Reshaping a nanobody against a Leucobacter transcriptional regulator

The surface that this nanobody covered was a patch of helices with loops alongside, where acidic side chains lay close to hydrophobic ones. It belonged to our target, a transcriptional regulator from Leucobacter with an XRE-family helix-turn-helix domain. Every structure here was computed rather than measured, and each verdict on binding is a prediction drawn from a modelled interface.

The target sequence: MVLMRQEIGDVLRDFRLQKGRTLRQVAGEASVALGYLSEVERGQKEASSEILAAVAEALQTPLSVIMGEVSERLAVIEGLSLPISSGVPDTVPAEFVSGYAPALVS

The starting nanobody: EVQLVESGGGLVQPGGSLRLSCAASDYIYNLNSTGWYRQAPGKGREFVAAISRIGLAYYADSVKGRFTISRDNSKNTVYLQMNSLRAEDTAVYYCAARSPADPLTSYWGQGTQVTVSS

A model of the two together, with the target as the first chain:
Amino acid sequence: MVLMRQEIGDVLRDFRLQKGRTLRQVAGEASVALGYLSEVERGQKEASSEILAAVAEALQTPLSVIMGEVSERLAVIEGLSLPISSGVPDTVPAEFVSGYAPALVS
Amino acid sequence: EVQLVESGGGLVQPGGSLRLSCAASDYIYNLNSTGWYRQAPGKGREFVAAISRIGLAYYADSVKGRFTISRDNSKNTVYLQMNSLRAEDTAVYYCAARSPADPLTSYWGQGTQVTVSS
């Protein structure tokens, strides 16, 4: 089972650590309680849109970049089960035209 | 279109180290979540480690602290440093990446065997 709050928390923590920042520094700059940010990073609390925006600003990172990273990690977990070595021809239309119908993914 | 070629597999004793390489035929940083998956005999394929397009590394829980993924853009290559290897790490390791142009399509290498045995 994928919990989106866990992936969001992991991504926020990774960006914070990448920038060499402490929880205290980021919480202070985002005007959020230290304990709350800690719970958000550990996936124990669902961060509101306002909190996500404030943390993104404190990390000097656009929210779209943060959510893009979340999207990449979710895609890995959700998996795309395609054949190995599927050396598709240059002109296989379904791979580019349809983007493979996502509604068929269970 | 994109070709991924793995190397660096082999036989190693428990507690030993190996470094896997994955060379790409296109700019490695233009691919999403380039990384490693593994498949042990009789089991499904499992995620090991990846580096995102923007360069953040992330890992399966079973390998955190033992494995390190890195990317060398000048060599167009992703590496997986595997330390403190255990028997349960024995598997064929595949390099894989996702295309941002076709998010339902993944590119895969042919695999490299890693065997951890006394």

Residues are numbered sequentially along each chain, without an antibody numbering scheme. At the start, the binder's CDR2 loop lay across the helices: I54 and L56 rested against target F15, S52 hydrogen-bonded to target E69, and Y58 leaned on target R73. From CDR1, S33 hydrogen-bonded to target E72, while framework residue F47 covered target V76.

A script chose the replacements, all of them in the binder. Each trial was built on, and compared with, the best design up to that point, which we will call the parent sequence.

1. We began with Y58→D in CDR2 and S106→Y in CDR3, and the modelled interaction got weaker. Y58 had laid its ring against target R73, whereas S106 had no regular partner. An aspartate might seem a natural match for an arginine, but it gives up the ring's broad surface and brings negative charge to an already acidic patch. That may have been the cost, although the variant could not be placed reliably and the tyrosine may also have contributed.

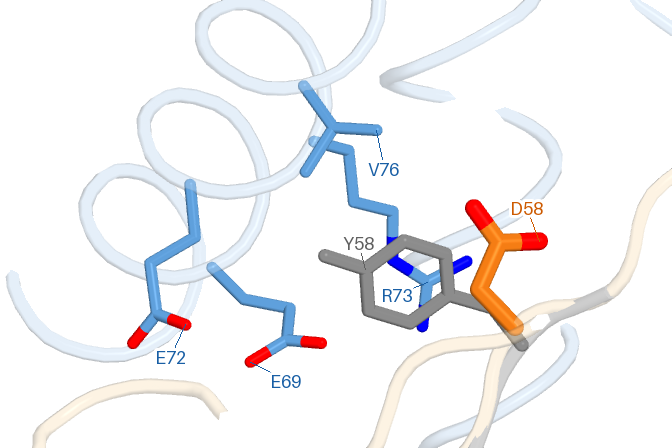
Y58→D laid onto the parent's pose near target E69, E72, R73 and V76, with the old side chain gray, the new one orange and target residues blue. Dashes in these pictures mark polar contacts in a single prediction; the description keeps to bonds found in a majority of the models.

2. The pair S52→A in CDR2 and D102→E in CDR3 was predicted to weaken binding greatly. Alanine lacks the hydroxyl through which S52 had bonded to target E69, while D102 had made no consistent contact. The missing hydrogen bond is thus the likelier cause, but there was no trustworthy pose to check this against.

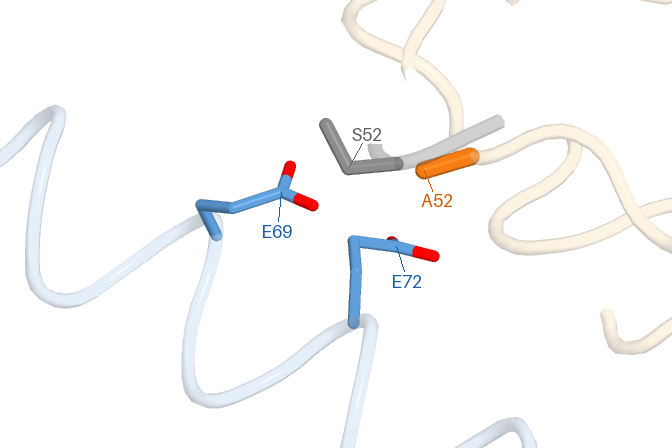
S52→A beside target E69 and E72.

3. With L56→E and A57→V, both in CDR2, the modelled interface deteriorated sharply. L56 had nestled among target F15, Q18 and E69, and A57 had only grazed target D14 and R73. The variant's position was uncertain, but a glutamate here would plausibly lose hydrophobic contact with F15 and be repelled by E69.

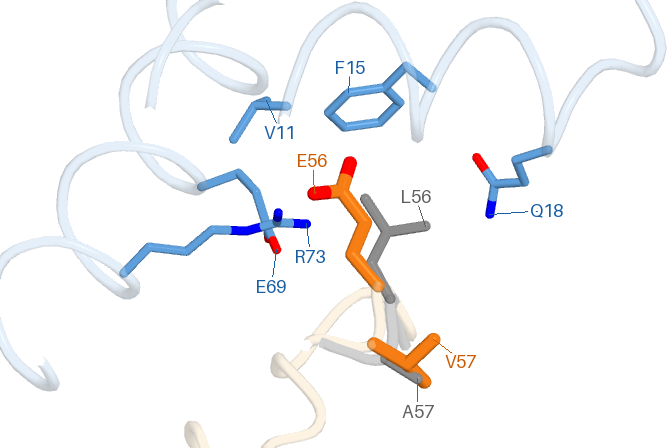
L56→E and A57→V laid onto the parent's pose, with target V11, F15, Q18, E69 and R73.

4. Next came R53→F and L56→Y in CDR2, with D102→T in CDR3, giving what was expected to be a much weaker binder. R53 had reached target E72 through a backbone hydrogen bond, which phenylalanine could in principle retain. However, the replacement removed a positive charge near acidic residues, and tyrosine may have been too large for the leucine's place by target F15. No dependable pose emerged to separate these possibilities.

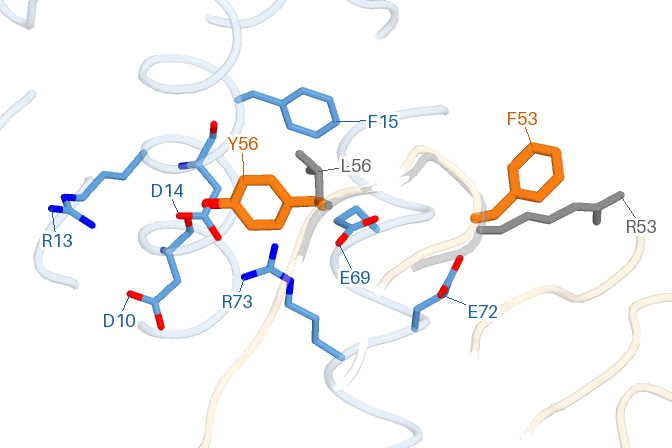
L56→Y and R53→F laid onto the parent's pose, near target residues including D14, F15, E69 and E72.

5. When N32→R in CDR1 was combined with I54→N in CDR2, the modelled interaction got stronger. R32 kept its predecessor's contact with target E72 and added a salt bridge. N54 still lay against target F15, as isoleucine had, but also formed a backbone hydrogen bond with target Q18 and a hydrogen bond to target E69. The binder shifted, bringing L56 against target D14 and R98 into a salt bridge with target E72. Both new residues seemed to suit this polar, acidic surface, so neither can take sole credit. This became the parent sequence.

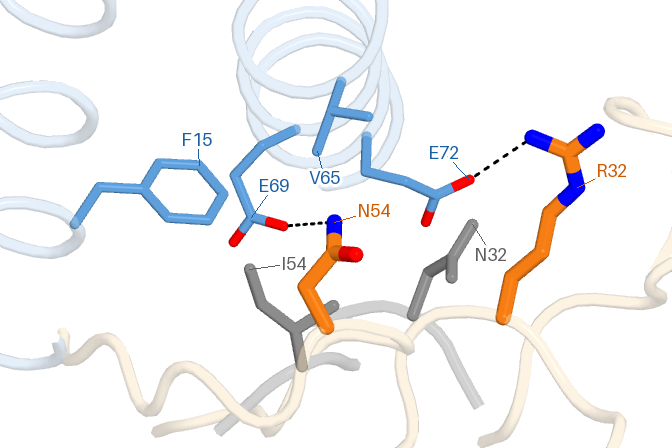
I54→N and N32→R with target F15, V65, E69 and E72.

6. L56→I in CDR2, together with T105→I in CDR3, was predicted to weaken binding. Position 105 made no lasting contact before or after. I56 still met target D14, F15 and E69 but lost Q18, and as the binder moved, R98 lost its packing against target E72. Isoleucine is as hydrophobic as leucine but branches closer to the backbone, which suggests that shape mattered here.

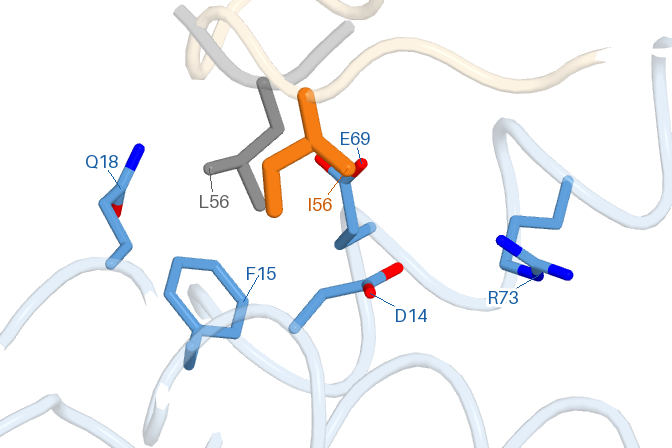
L56→I among target D14, F15, Q18, E69 and R73.

7. This trial brought N54→F and L56→F into CDR2 and R98→N into CDR3, and the modelled interface deteriorated severely. In the parent sequence, N54 had hydrogen-bonded to target E69, L56 had sat against target F15, and R98 had paired with target E72. The new side chains could supply neither that hydrogen bond nor that salt bridge, and two rings may have crowded F15. Without a credible pose, the blame could not be divided.

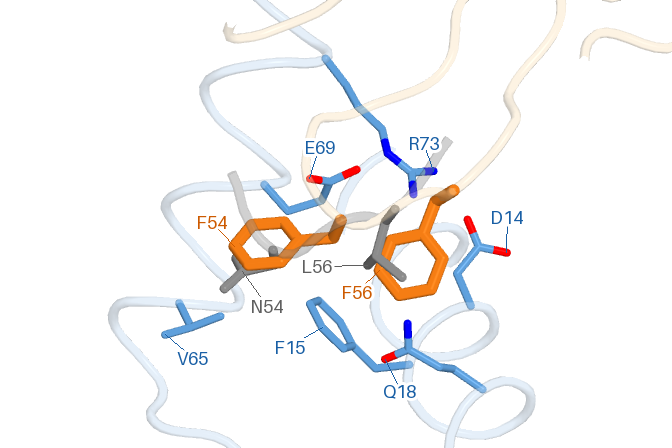
L56→F and N54→F with target D14, F15, Q18, V65, E69 and R73.

8. The CDR2 replacements L56→P and Y58→F made the modelled interaction far weaker, leaving the binder's placement unresolved. Phenylalanine preserves the ring that Y58 had set against target R73. Proline is the more drastic change, since it constrains the backbone and lacks the reach that let leucine span target D14, F15, Q18 and E69. By inference, it was the main suspect.

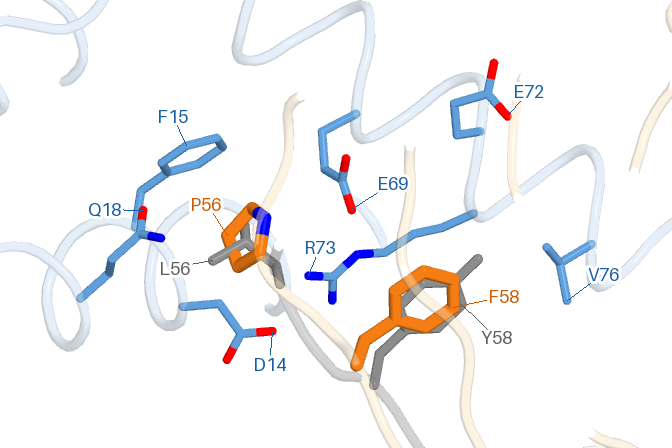
L56→P and Y58→F near target D14, F15, Q18, E69, R73 and V76.

9. With A57→G in CDR2 and S106→T in CDR3, the modelled interface improved. Position 57 merely brushed target D14 in both designs, and position 106 had no regular partner in either. The binder shifted, and R32 actually lost its salt bridge to target E72. Glycine may have let the loop settle differently, but the contacts did not explain the gain. Both replacements were carried forward.

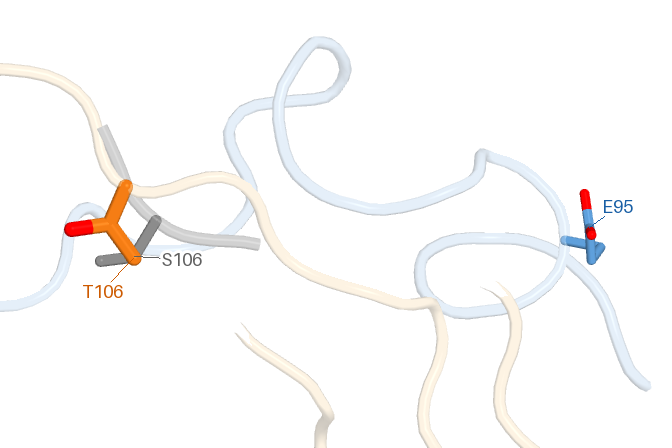
S106→T with target E95.

10. Y29→D and L31→F in CDR1, joined by T105→R in CDR3, were predicted to strengthen binding. The pose moved again, yet none of these positions engaged the target consistently, before or after. An indirect effect on loop shape is possible, though the contacts offered no explanation. All three entered the parent sequence.

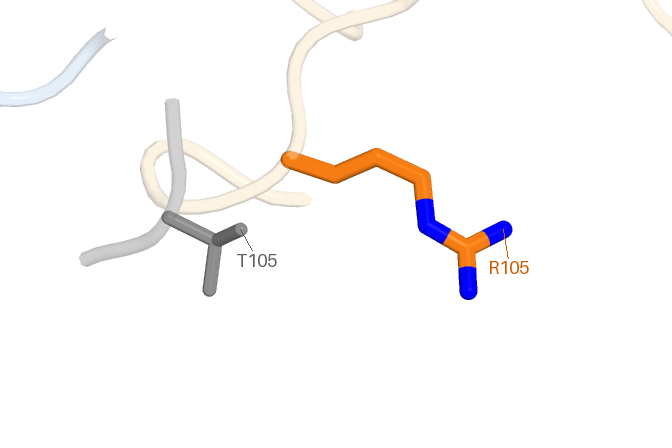
T105→R, with no target residue close enough to be drawn.

11. We then had G55→N and Y58→F in CDR2, with D102→N in CDR3, and the result was expected to be a stronger binder. F58 lay against target R73 and V76, just as the tyrosine had by then, so the hydroxyl appeared dispensable. Position 55 still only skimmed target Q18, and position 102 remained without a partner. Removing a negative charge may have helped against this acidic target, but no replacement was isolated. This became the parent sequence, and in its shifted pose the inherited R105 formed a salt bridge with target D90, while T106 hydrogen-bonded to target S81.

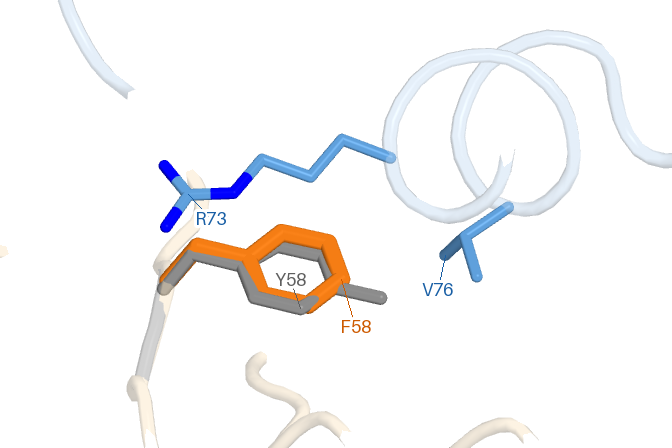
Y58→F beside target R73 and V76, with the old binder laid onto the new pose.

12. After N54→Y in CDR2, plus L104→V and T106→P in CDR3, the modelled interaction got weaker and the pose shifted. Y54 retained the contact with target F15 and the backbone bond with Q18. It also packed against target V65 and E69, but the hydrogen bond to E69 disappeared. Proline, having no hydroxyl, gave up threonine's hold on target S81, while position 104 stayed disengaged. The extra packing apparently did not repay the lost polar contacts.

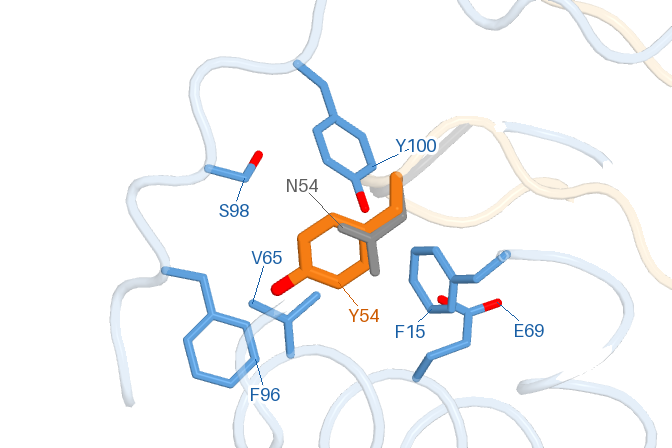
N54→Y near target residues including F15, V65 and E69, with the old binder laid onto the new pose.

13. Three CDR2 replacements, S52→D, L56→I and G57→N, were predicted to weaken binding substantially. Aspartate put a negative charge where serine had bonded to target E69, so repulsion is a reasonable guess. The variant also altered the leucine beside target F15 and enlarged a glycine that had lightly touched target D14 and R73. It yielded no reliable pose.

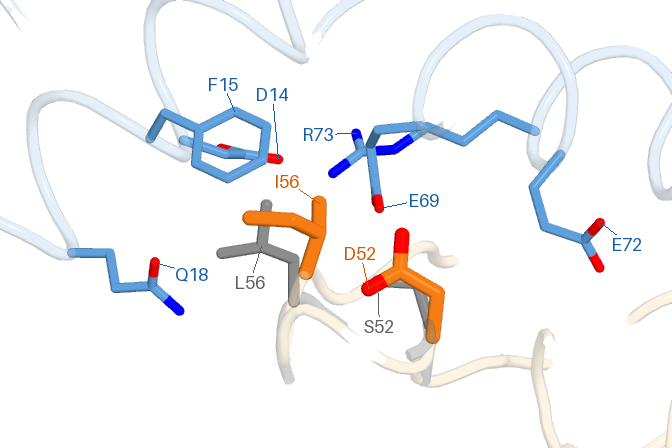
L56→I and S52→D laid onto the parent's pose, with target D14, F15, Q18, E69, E72 and R73.

14. With S52→N in CDR2 and T106→S in CDR3, the modelled interface deteriorated greatly. N52 kept the hydrogen bond to target E69 and additionally pressed against E69 and E72. Meanwhile the binder shifted, and S106 lost threonine's bond and packing with target S81, only grazing target L80. Perhaps asparagine was too bulky, or threonine's methyl group had helped to seat CDR3. Either way, keeping the polar character of both positions was not enough.

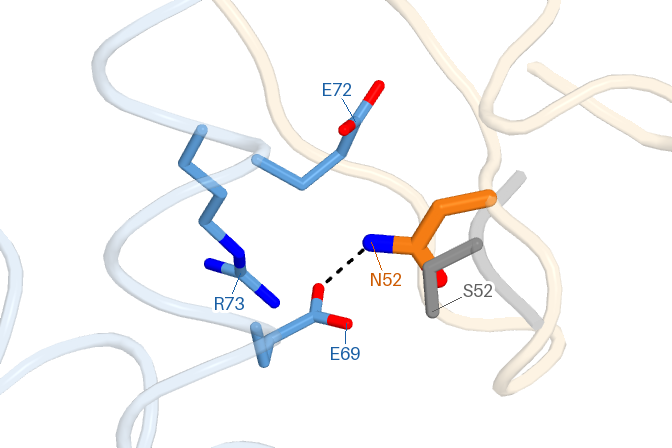
S52→N beside target E69, E72 and R73.

15. R32→Y in CDR1, S52→E in CDR2 and R105→N in CDR3 produced what was expected to be a far weaker binder. R32 had by now only a faint contact with target E72, but S52 had bonded to target E69 and R105 had paired with target D90. Removing two positive charges and adding a negative one probably suited this surface poorly, although the variant's placement was too uncertain to confirm it.

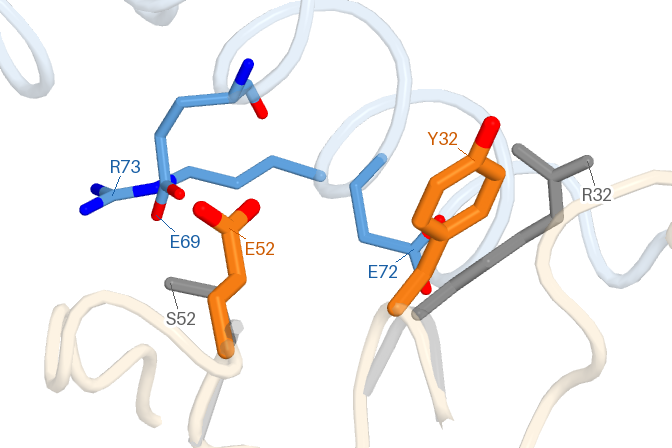
S52→E and R32→Y laid onto the parent's pose, with target E69, E72 and R73.

16. The combination of L56→K and F58→W in CDR2 with R105→L in CDR3 made the modelled interaction much weaker, and no convincing pose was found. Lysine might have complemented target D14 and E69, but it replaced the branched hydrophobic group beside target F15. Tryptophan needed more room than phenylalanine by target R73 and V76, and leucine could not maintain the salt bridge to target D90. Any of these could have contributed.

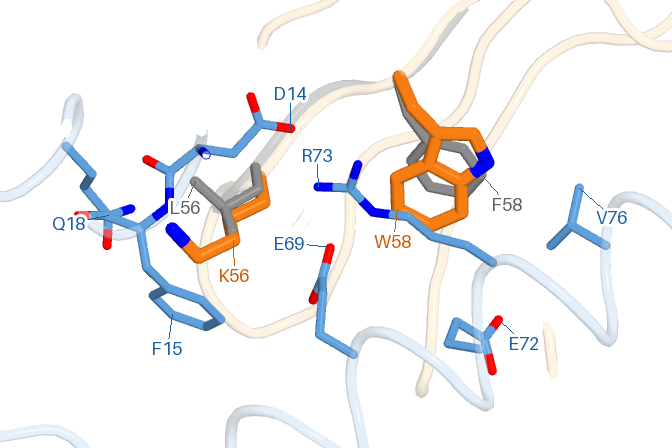
L56→K and F58→W laid onto the parent's pose, near target D14, F15, Q18, E69, R73 and V76.

17. I28→L in CDR1, with S99→D and P103→S in CDR3, left predicted binding about the same. None of the original residues had a regular partner on the target. After a shift in pose, S103 brushed target L80 and the binder's framework W108 met target P83. These positions seemed tolerant, even of an added negative charge, but the parent sequence was retained.

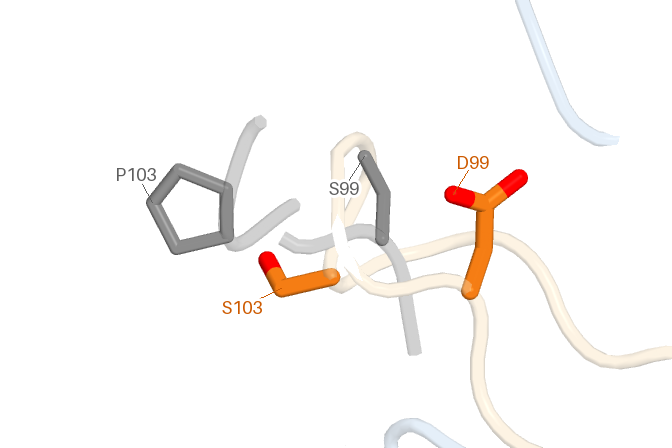
P103→S and S99→D, with no target residue close enough to be drawn.

18. With R105→T and Y107→W in CDR3, the modelled interface was essentially unchanged. Threonine gave up the salt bridge to target D90, and neither aromatic residue at 107 made a lasting contact. This suggests that the bridge contributed little, as is common for ion pairs exposed to water. The parent sequence stayed in place.

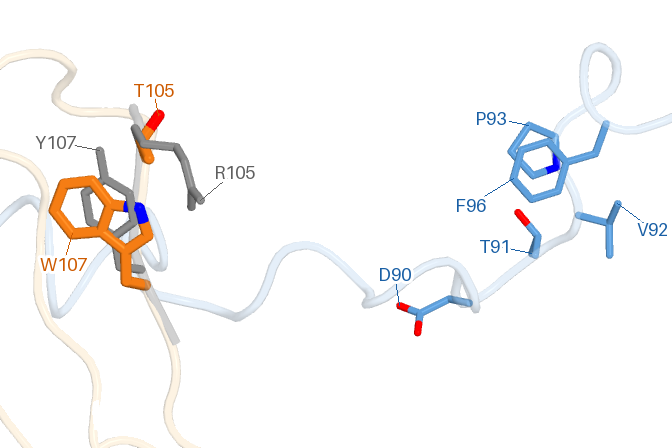
R105→T and Y107→W with target D90, T91, V92, P93 and F96.

19. The conservative pair S52→T in CDR2 and R98→K in CDR3 was predicted to weaken binding. T52 preserved the hydrogen bond to target E69 and added packing against E69 and E72. In the shifted pose, however, K98 only skimmed target E72 and V76, losing arginine's salt bridge and close contact with E72. Arginine's broad guanidinium group may have mattered beyond its charge, though the extra bulk at 52 could also have played a part.

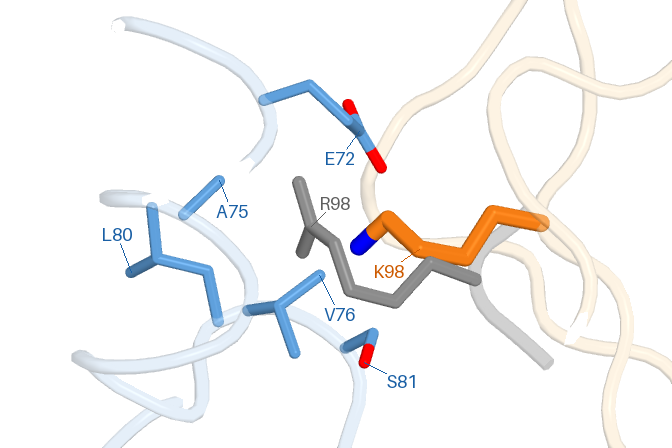
R98→K near target E72, A75, V76, L80 and S81.

The best design overall was therefore the one from trial 11, which had a confidently modelled interface and was expected to be a much stronger binder than the starting nanobody. It carried Y29→D, L31→F, N32→R, I54→N, G55→N, A57→G, Y58→F, D102→N, T105→R and S106→T.

Its sequence: EVQLVESGGGLVQPGGSLRLSCAASDYIDNFRSTGWYRQAPGKGREFVAAISRNNLGFYADSVKGRFTISRDNSKNTVYLQMNSLRAEDTAVYYCAARSPANPLRTYWGQGTQVTVSS

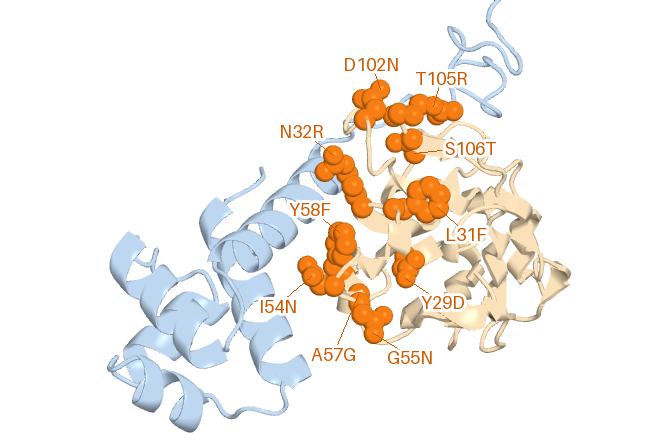
The whole final complex, with the target pale blue, the binder pale orange and side chains that differ from the start shown as orange spheres.

So what does this target want from a binder? Since replacements always came in groups, the preferences at single positions remain inferences. Around target F15, the predictions favored leucine at binder position 56 and, at 54, an asparagine able both to pack and to hydrogen-bond. They favored small hydroxyl side chains facing the glutamates, with binder S52 at target E69 and binder S33 at target E72, supported by arginine at 98. Over target R73 and V76, they favored a modest aromatic ring at 58, with the binder's F47 alongside. On the neighboring loop, threonine at 106 suited target S81, whereas the salt bridge from 105 to target D90 appeared optional.

The predictions disfavored designs that put acidic residues at binder positions 52, 56 or 58, aromatic rings at 54 or 56, or anything tried in place of S52, L56 or R98. At those last positions, the favored side chain seemed to need the right shape as well as the right chemistry, since even close relatives were predicted to bind more weakly in the combinations tried.